Designing a minibinder against a YdbC family protein

This site on a YdbC family protein from Siminovitchia poses a mixed chemical problem. It combines a strand edge, whose backbone can form hydrogen bonds, with nonpolar side chains and charges of both signs. A binder has to make up for the water it displaces from each kind of surface.

Target sequence: MSENKNDAVTIIKHIAVLREGKNGWTQELNIVSWYGKEAKYDIRWWSKDKLDSGKGITLRHDEMLVLKNAIIDLPEHFQTMA

Starting binder, 69 residues: SSADFDLSDLVERLSEKLGGPVSPYHQAFLVLSAVRDPDGEITGEEIVERAASMSDEELRREIEELLRS

The two are predicted to dock like this:
């Protein structure tokens, strides 16, 4: 079994699975701490056992709020997804 | 950085390229482009360049397409 090559990352809270990929990988929205630092939102691919992490993007809380509000301004059928 | 992308970094780079503030639609596009990269090959420079080249209308359409994919 391989060790998690991103040992610096800790999932504080799982929020949602956004997509399913091959071999049990999932793209998830989580709250994570990098190197024990302040928790941030993170959207990233994870292996099934969560030991390996893939490509992703980290957002502050205020940046997530901006994203939420931008999505709300989309056409009506997308506005009901929240 | 420890993550592949950091939205704050992309926003700063985009703001420099635009010569001004980054809109919420720009920020949404940056996030969704990073998330919806099926080959995992897009770079921060490529995302920022694409964001800078689009009008608000184009950004809204791209965001909608990314949400559908």
């Amino acid at each position: 079994m391989s060790e998690n090559k991103n040992d610096a990352v800790t999932i504080i809270k799982h929020i949602a699975v956004l997509r399913e990929g091959k071999n049990g990988w999932t793209q998830e929205l989580n709250i994570v701490s990098w190197y024990g630092k302040e928790a941030k939102y993170d959207i990233r691919w994870w292996s099934k056992d969560k030991l390996d992490s893939g490509k992703g993007i980290t957002l502050r809380h205020d940046e997530m709020l901006v994203l939420k509000n931008a999505i709300i301004d989309l056409p009506e059928h997308f506005q009901t997804m929240a | 950085s420890s993550a592949d992308f950091d939205l704050s970094d992309l926003v700063e780079r985009l703001s420099e390229k635009l010569g001004g503030p980054v809109s919420p639609y720009h920020q949404a596009f940056l996030v969704l482009s990073a998330v919806r990269d099926p080959d995992g090959e897009i770079t921060g420079e490529e995302i920022v360049e694409r964001a800078a080249s689009m009008s608000d209308e184009e950004l809204r359409r791209e965001i909608e397409e990314l949400l559908r994919s």

All structures and effects here come from computation, with no experiment behind them. Each mutant is made from the current lead, the best design so far, and compared with it. Substitutions are always in the binder.

At the start, binder F5 and L7 pair their backbones with the target strand at G56 and T58. The binder's second helix lies across target I43, I57, L59, V66 and A70, and its fourth meets target L74, P75 and F78.

What does D4W do in the binder's strand?

Prediction: The mutant is expected to bind about as well as the start, which remains the current lead. The aspartate only grazes target R44 and G54 to G56, and tryptophan likewise just brushes target R44 and G56. The large ring finds no firm place to rest.

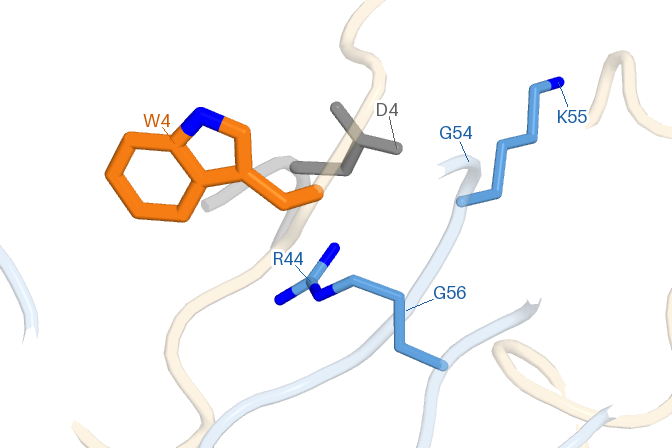
D4W near target R44, G54, K55 and G56, with the old side chain gray, the new one orange and the target's residues blue. These views use one predicted model apiece and draw its polar contacts as dashes; the discussion ignores those that don't recur across predictions.

How does L7F+Y25A+V35I fare?

Prediction: It is predicted to bind far worse. Binder F7 keeps the leucine's contacts with target I57, L59 and E63, and binder I35 still meets target I43. Alanine at 25 gives up target A70, and binder P24 shifts there from target V66. Lost packing or crowding by the new ring could be responsible.

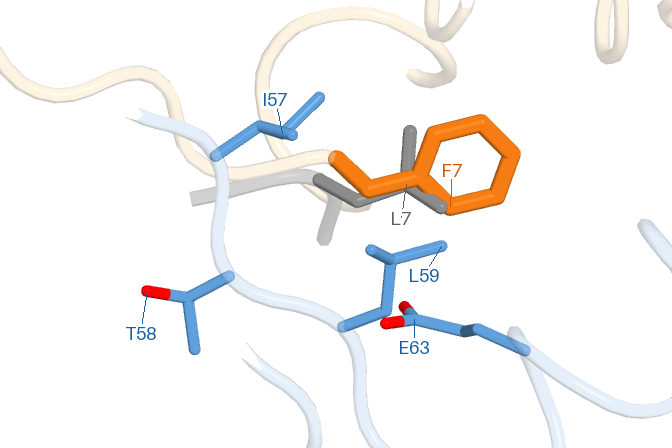
L7F beside target I57, T58, L59 and E63.

What follows from R36E+I63F?

Prediction: Worse binding is expected. In the second helix, E36 replaces a like-charge pairing with a salt bridge to target R19, normally a favorable exchange. In the fourth, F63 rests on target L74 as isoleucine does, while binder V31 loses target L59. The salt bridge apparently cannot offset the cost of the pair.

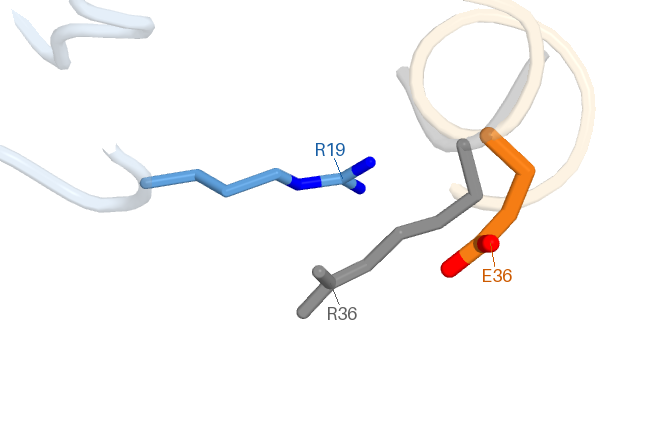
R36E beside target R19.

How does D6W+Y25I+V35N compare with the current lead?

Prediction: Modelled binding is about the same, so the mutant is not kept. Binder W6 trades an unfavorable charge near target E63 for packing against target W34, K40 and T58. Position 25 moves from target A70 to L74, and binder N35 leaves target Q27 and I43 for W45, K55 and G56. The binder's S8 side chain loses its hydrogen bonds to target R60 and E63, so gains and losses may cancel.

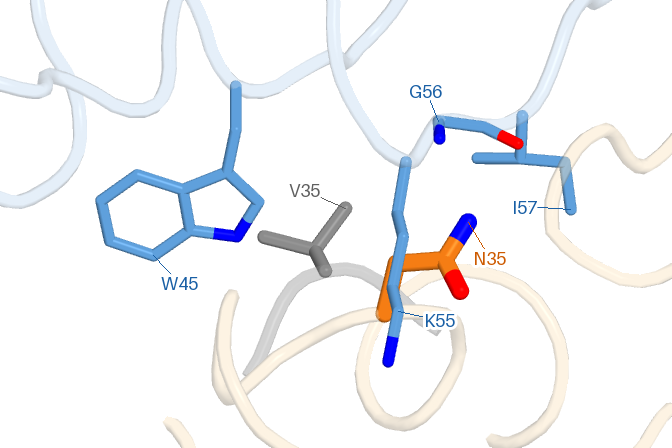
V35N near target W45, K55, G56 and I57, with the old binder laid onto the new pose.

What is the effect of P24L+R68E?

Prediction: This pair is computed to bind worse. Position 24 in the second helix moves from target V66 to A70, and glutamate at 68 loses the arginine's contact with target F78. Either change could outweigh the new hydrogen bond from binder Y25 to target D73.

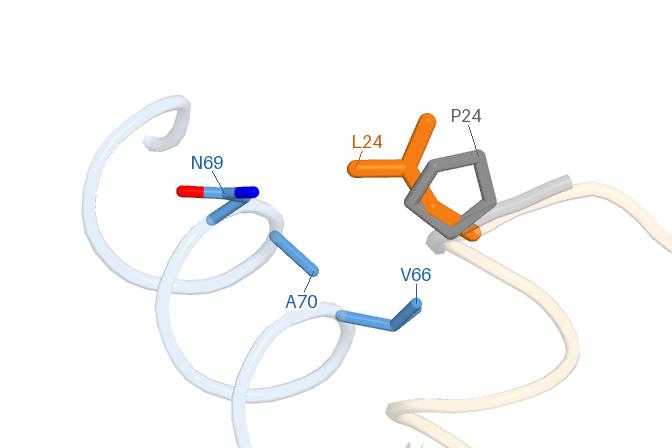
P24L near target V66, N69 and A70.

What happens with L7I+A28M+R60V?

Prediction: The mutant is expected to bind far worse. Binder M28 reaches target L67, A70, I71 and L74, much more than alanine covers, while V60 loses a faint contact with target L74 and P75. Binder I7 keeps the leucine's partners, but V31 loses target L59. Isoleucine's branch next to the backbone, or methionine's bulk, may disturb the fit.

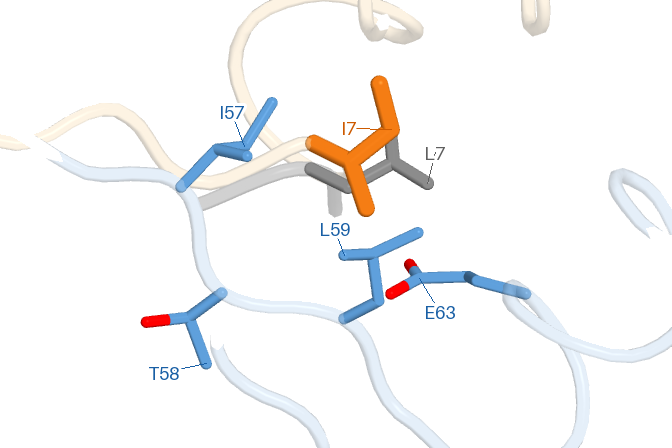
L7I beside target I57, T58, L59 and E63.

Where does D4F+L10E+V35A stand?

Prediction: Its predicted binding is far worse. Binder F4 lies against target R44, but A35 no longer reaches target I43 and binder Y25 loses target A70. Leucine 10 in the first helix only skims target I57, and glutamate makes no lasting contact. A charge there might unsettle the binder's own packing.

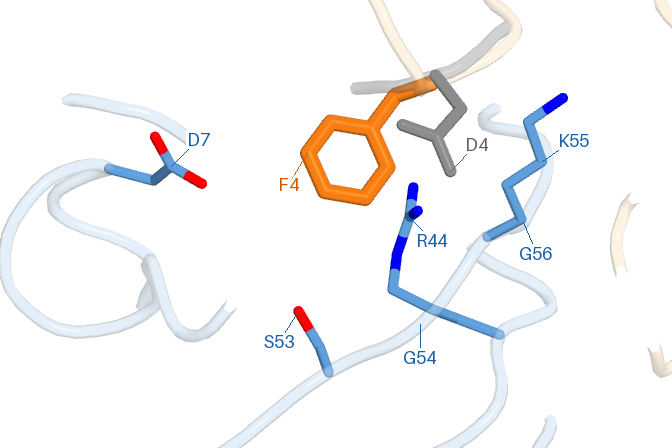
D4F near target R44, S53, G54, K55 and G56.

What does E64V do in the fourth helix?

Prediction: It is predicted to bind better and becomes the current lead. Glutamate lies against target P75 and F78, whereas valine settles against target L74 and H77. This single substitution suggests that the largely nonpolar patch prefers a hydrophobic side chain to a carboxylate, which is costly to take out of water.

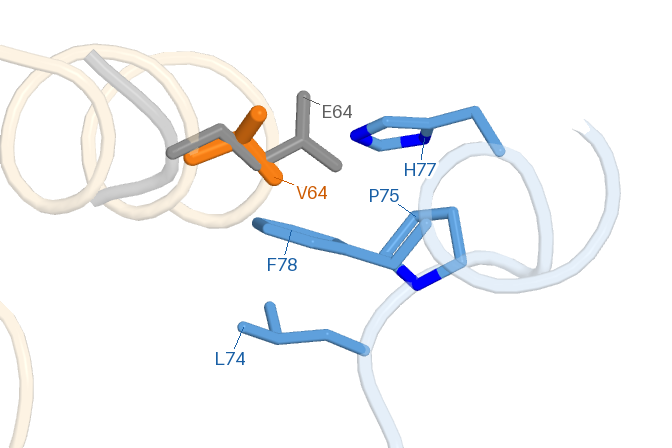
E64V near target L74, P75, H77 and F78.

How does A3Y+D4H change matters?

Prediction: Computed binding is better, and both substitutions join V64 in the current lead. Alanine 3 has no lasting contact, but tyrosine lies on target K55 while its backbone hydrogen-bonds to target R44 and G56. Binder H4 turns the aspartate's glancing contacts into packing on target W34 and a hydrogen bond to target R44. Together they seem to extend the strand pairing, although the binder's S8 side chain loses its hydrogen bonds.

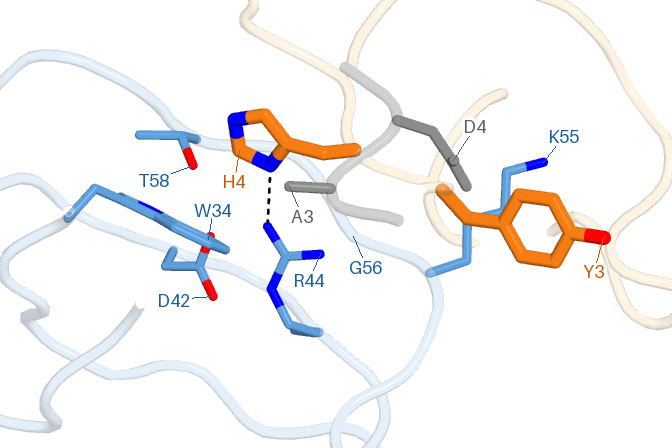
A3Y and D4H near target W34, D42, R44, K55, G56 and T58.

What comes of L10W+S69D?

Prediction: Far worse binding is predicted. Binder W10 loses the leucine's slight touch on target I57, and D69 loses a backbone hydrogen bond to target R19. Binder Y3 and F5 also stop pairing with target G56, and H4 lets go of target R44. A large ring at 10 may displace the nearby strand, again hinting at a structural role for the leucine.

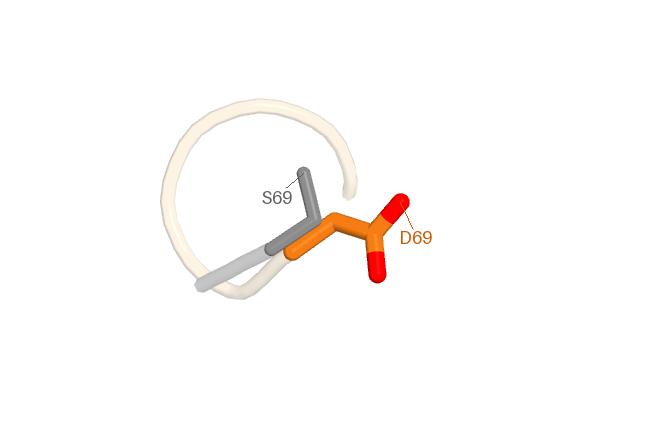
S69D, with no target residue close enough to be drawn.

How does F5L+L7I+I63L fare?

Prediction: It is modelled to bind worse. Binder L5 keeps the backbone pairing and target I57 but loses the ring's contact with target K55. Binder I7 retains its partners, and L63 sits more firmly on target L74. Meanwhile binder P24 and V31 lose target V66 and I57 respectively, suggesting that even conservative changes of shape can shift the second helix.

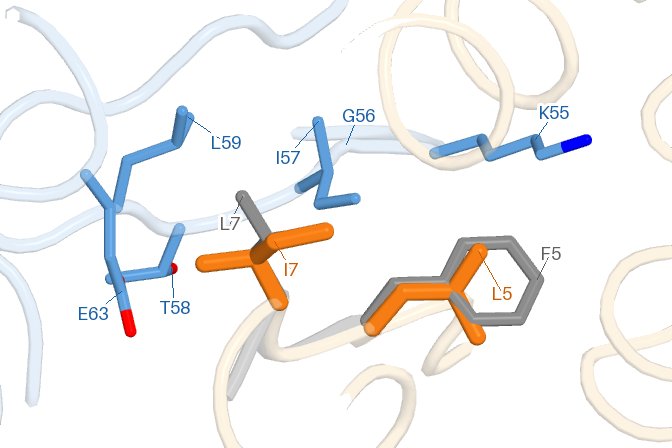
F5L and L7I along target K55 to L59 and E63.

Does S53A in the third helix make a difference?

Prediction: Expected binding is essentially unchanged, and the current lead stays. Neither serine nor alanine has a lasting contact with the target, so removing the hydroxyl takes nothing from the interface.

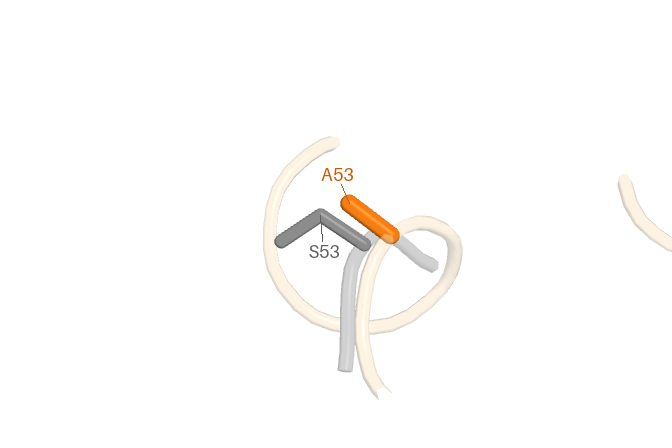
S53A, with no target residue close enough to be drawn.

What is the result of Y3E+L7F+V64E?

Prediction: The combination is predicted to bind far worse. Binder E3 still touches target K55 but loses the backbone hydrogen bonds to target R44 and G56. Valine 64, which now rests on target F78, reverts to a glutamate that only grazes target H77. Binder F7 keeps its partners, yet as in the earlier L7F mutant, P24 loses target V66 and the S8 backbone loses target E63. All three substitutions could contribute.

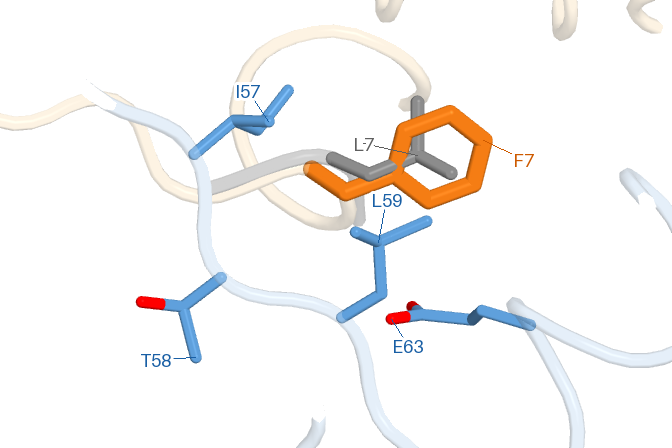
L7F beside target I57, T58, L59 and E63.

What happens with L7A+L30M+A34V?

Prediction: Better binding is expected, and all three pass into the current lead. Binder A7 gives up target I57 and E63 but keeps target L59 and the backbone bond to T58. Binder V34 offers target I57 a larger side chain, M30 loses a faint touch on that residue, and S8 regains hydrogen bonds to target R60 and E63. Less bulk at 7 and more at 34 may let the helices seat better, though no mutant separates these effects.

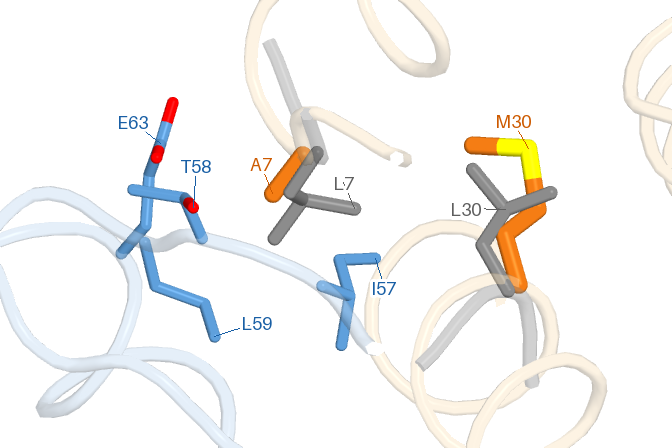
L7A and L30M with target I57, T58, L59 and E63.

How does Q27M+V35L compare?

Prediction: The pair is computed to bind about equally well and is not adopted. Methionine at 27 keeps target V66 and replaces a hydrogen bond to the target E63 backbone with packing. Leucine at 35 adds target I57 to I43, but binder V31 loses target L59. The trade appears to be even.

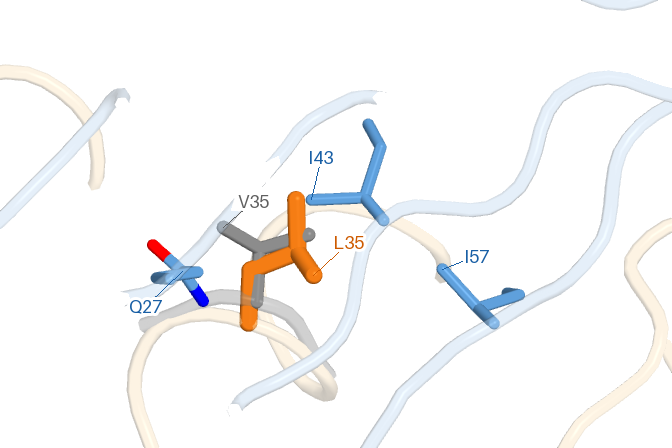
V35L near target Q27, I43 and I57.

What does V64W do?

Prediction: Little changes in predicted binding, so valine stays. Tryptophan spreads from target F78 onto L74 and P75, while binder R60 loses target P75 and binder H4 loses target W34. Being nonpolar seems to matter more at 64 than being large.

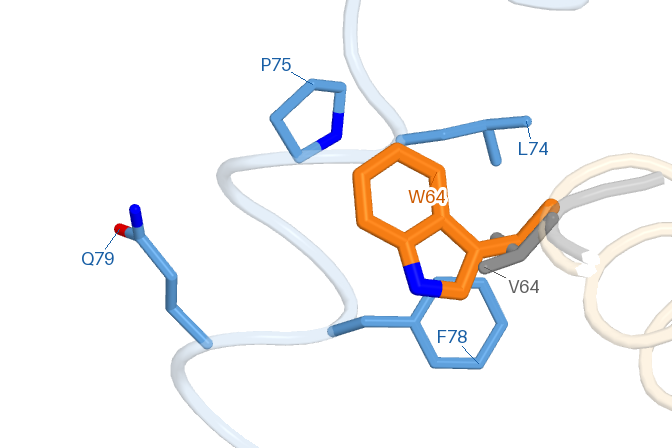
V64W near target L74, P75, F78 and Q79.

What is the effect of E57L in the fourth helix?

Prediction: The mutant is expected to bind much like the current lead and is set aside. Neither side chain holds a contact with the target, and added hydrophobic surface presumably earns nothing without a partner.

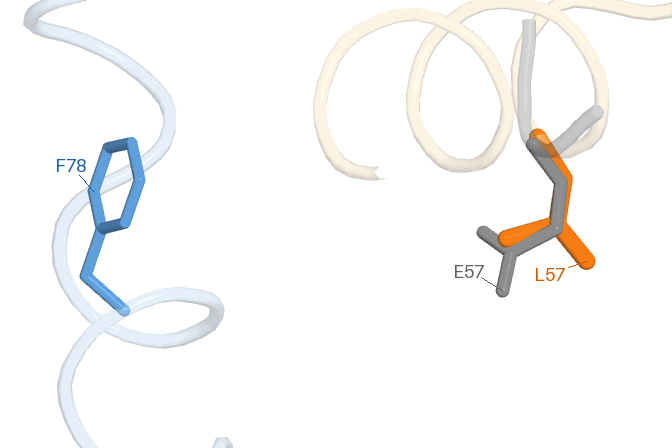
E57L with target F78.

Where does D6K+R36F+R68Y stand?

Prediction: Modelled binding is about level, and nothing is carried forward. Binder K6 and F36 remove like-charge pairings with target E63 and R19, and F36 still lies against that arginine. Binder Y68 exchanges a hydrogen bond to the target M81 backbone for contact with target E76. Any electrostatic relief may be offset by the loss of binder S8's side-chain hydrogen bonds.

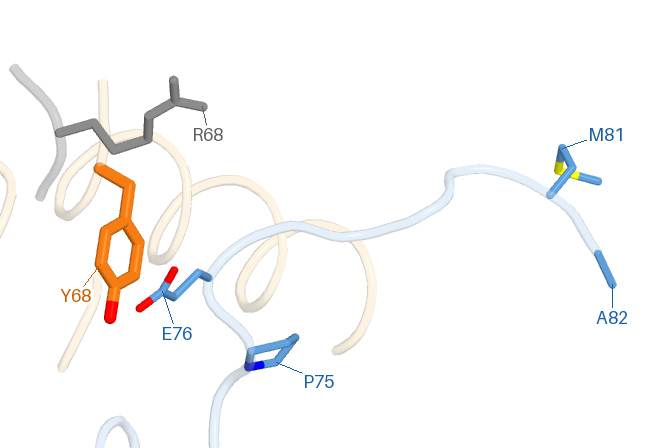
R68Y near target P75, E76, M81 and A82.

What follows from R36F+I63E?

Prediction: It is predicted to bind worse and is not kept. Binder F36 again rests on target R19. Glutamate at 63 presses on target L74, which isoleucine only brushes, and binder L67 loses target I71. Since R36F also appears in a neutral mutant, the charge beside a nonpolar surface is the likelier cause.

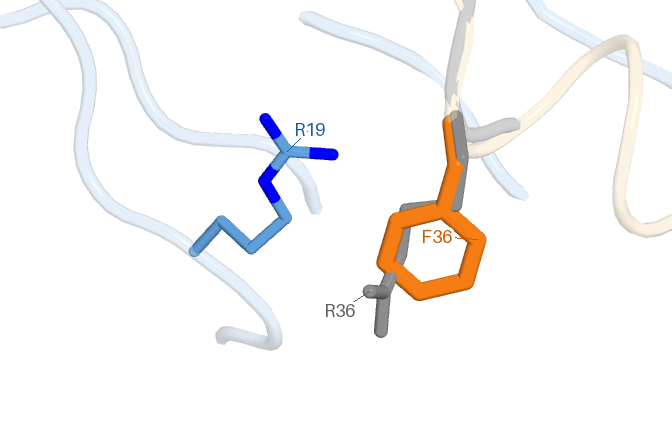
R36F beside target R19.

The best design overall carries A3Y+D4H+L7A+L30M+A34V+E64V. It is predicted to bind far better than the start, and its interface is modelled with confidence.

Final sequence: SSYHFDASDLVERLSEKLGGPVSPYHQAFMVLSVVRDPDGEITGEEIVERAASMSDEELRREIVELLRS

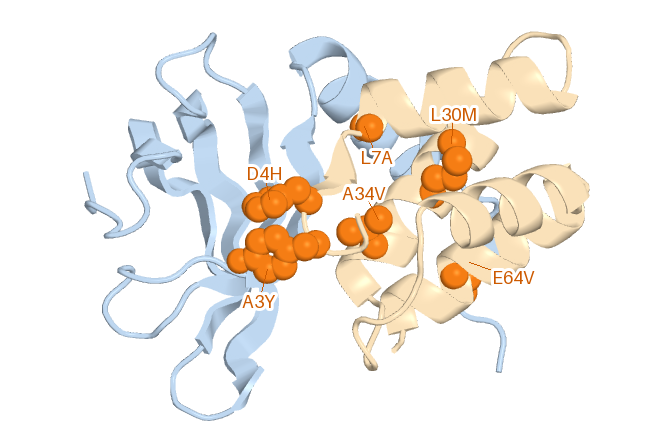
The whole final complex, with the target pale blue, the binder pale orange and the side chains that differ from the start as orange spheres.

The predictions favor a binder that pairs the backbone of positions 3, 5 and 7 with target G56 and T58. Aromatic side chains at 3 and 5 cover target K55, histidine at 4 meets target W34 and R44, and serine at 8 hydrogen-bonds to target R60 and E63. Alanine at 7 is favored in company with M30 and V34. Along the second helix, valines at 31, 34 and 35 cover target I43, I57 and L59, while P24 and Y25 meet target V66, A70 and L74. The clearest single preference is for a nonpolar side chain at 64, near target F78, where valine is enough.

The predictions disfavor glutamate at 64. They also count against phenylalanine or isoleucine at 7 and against replacing binder L10 or I63, although those changes appear only in combinations. Extra bulk and better-matched charges give no dependable predicted gain, so the fit of the paired strand and its neighboring helices comes first.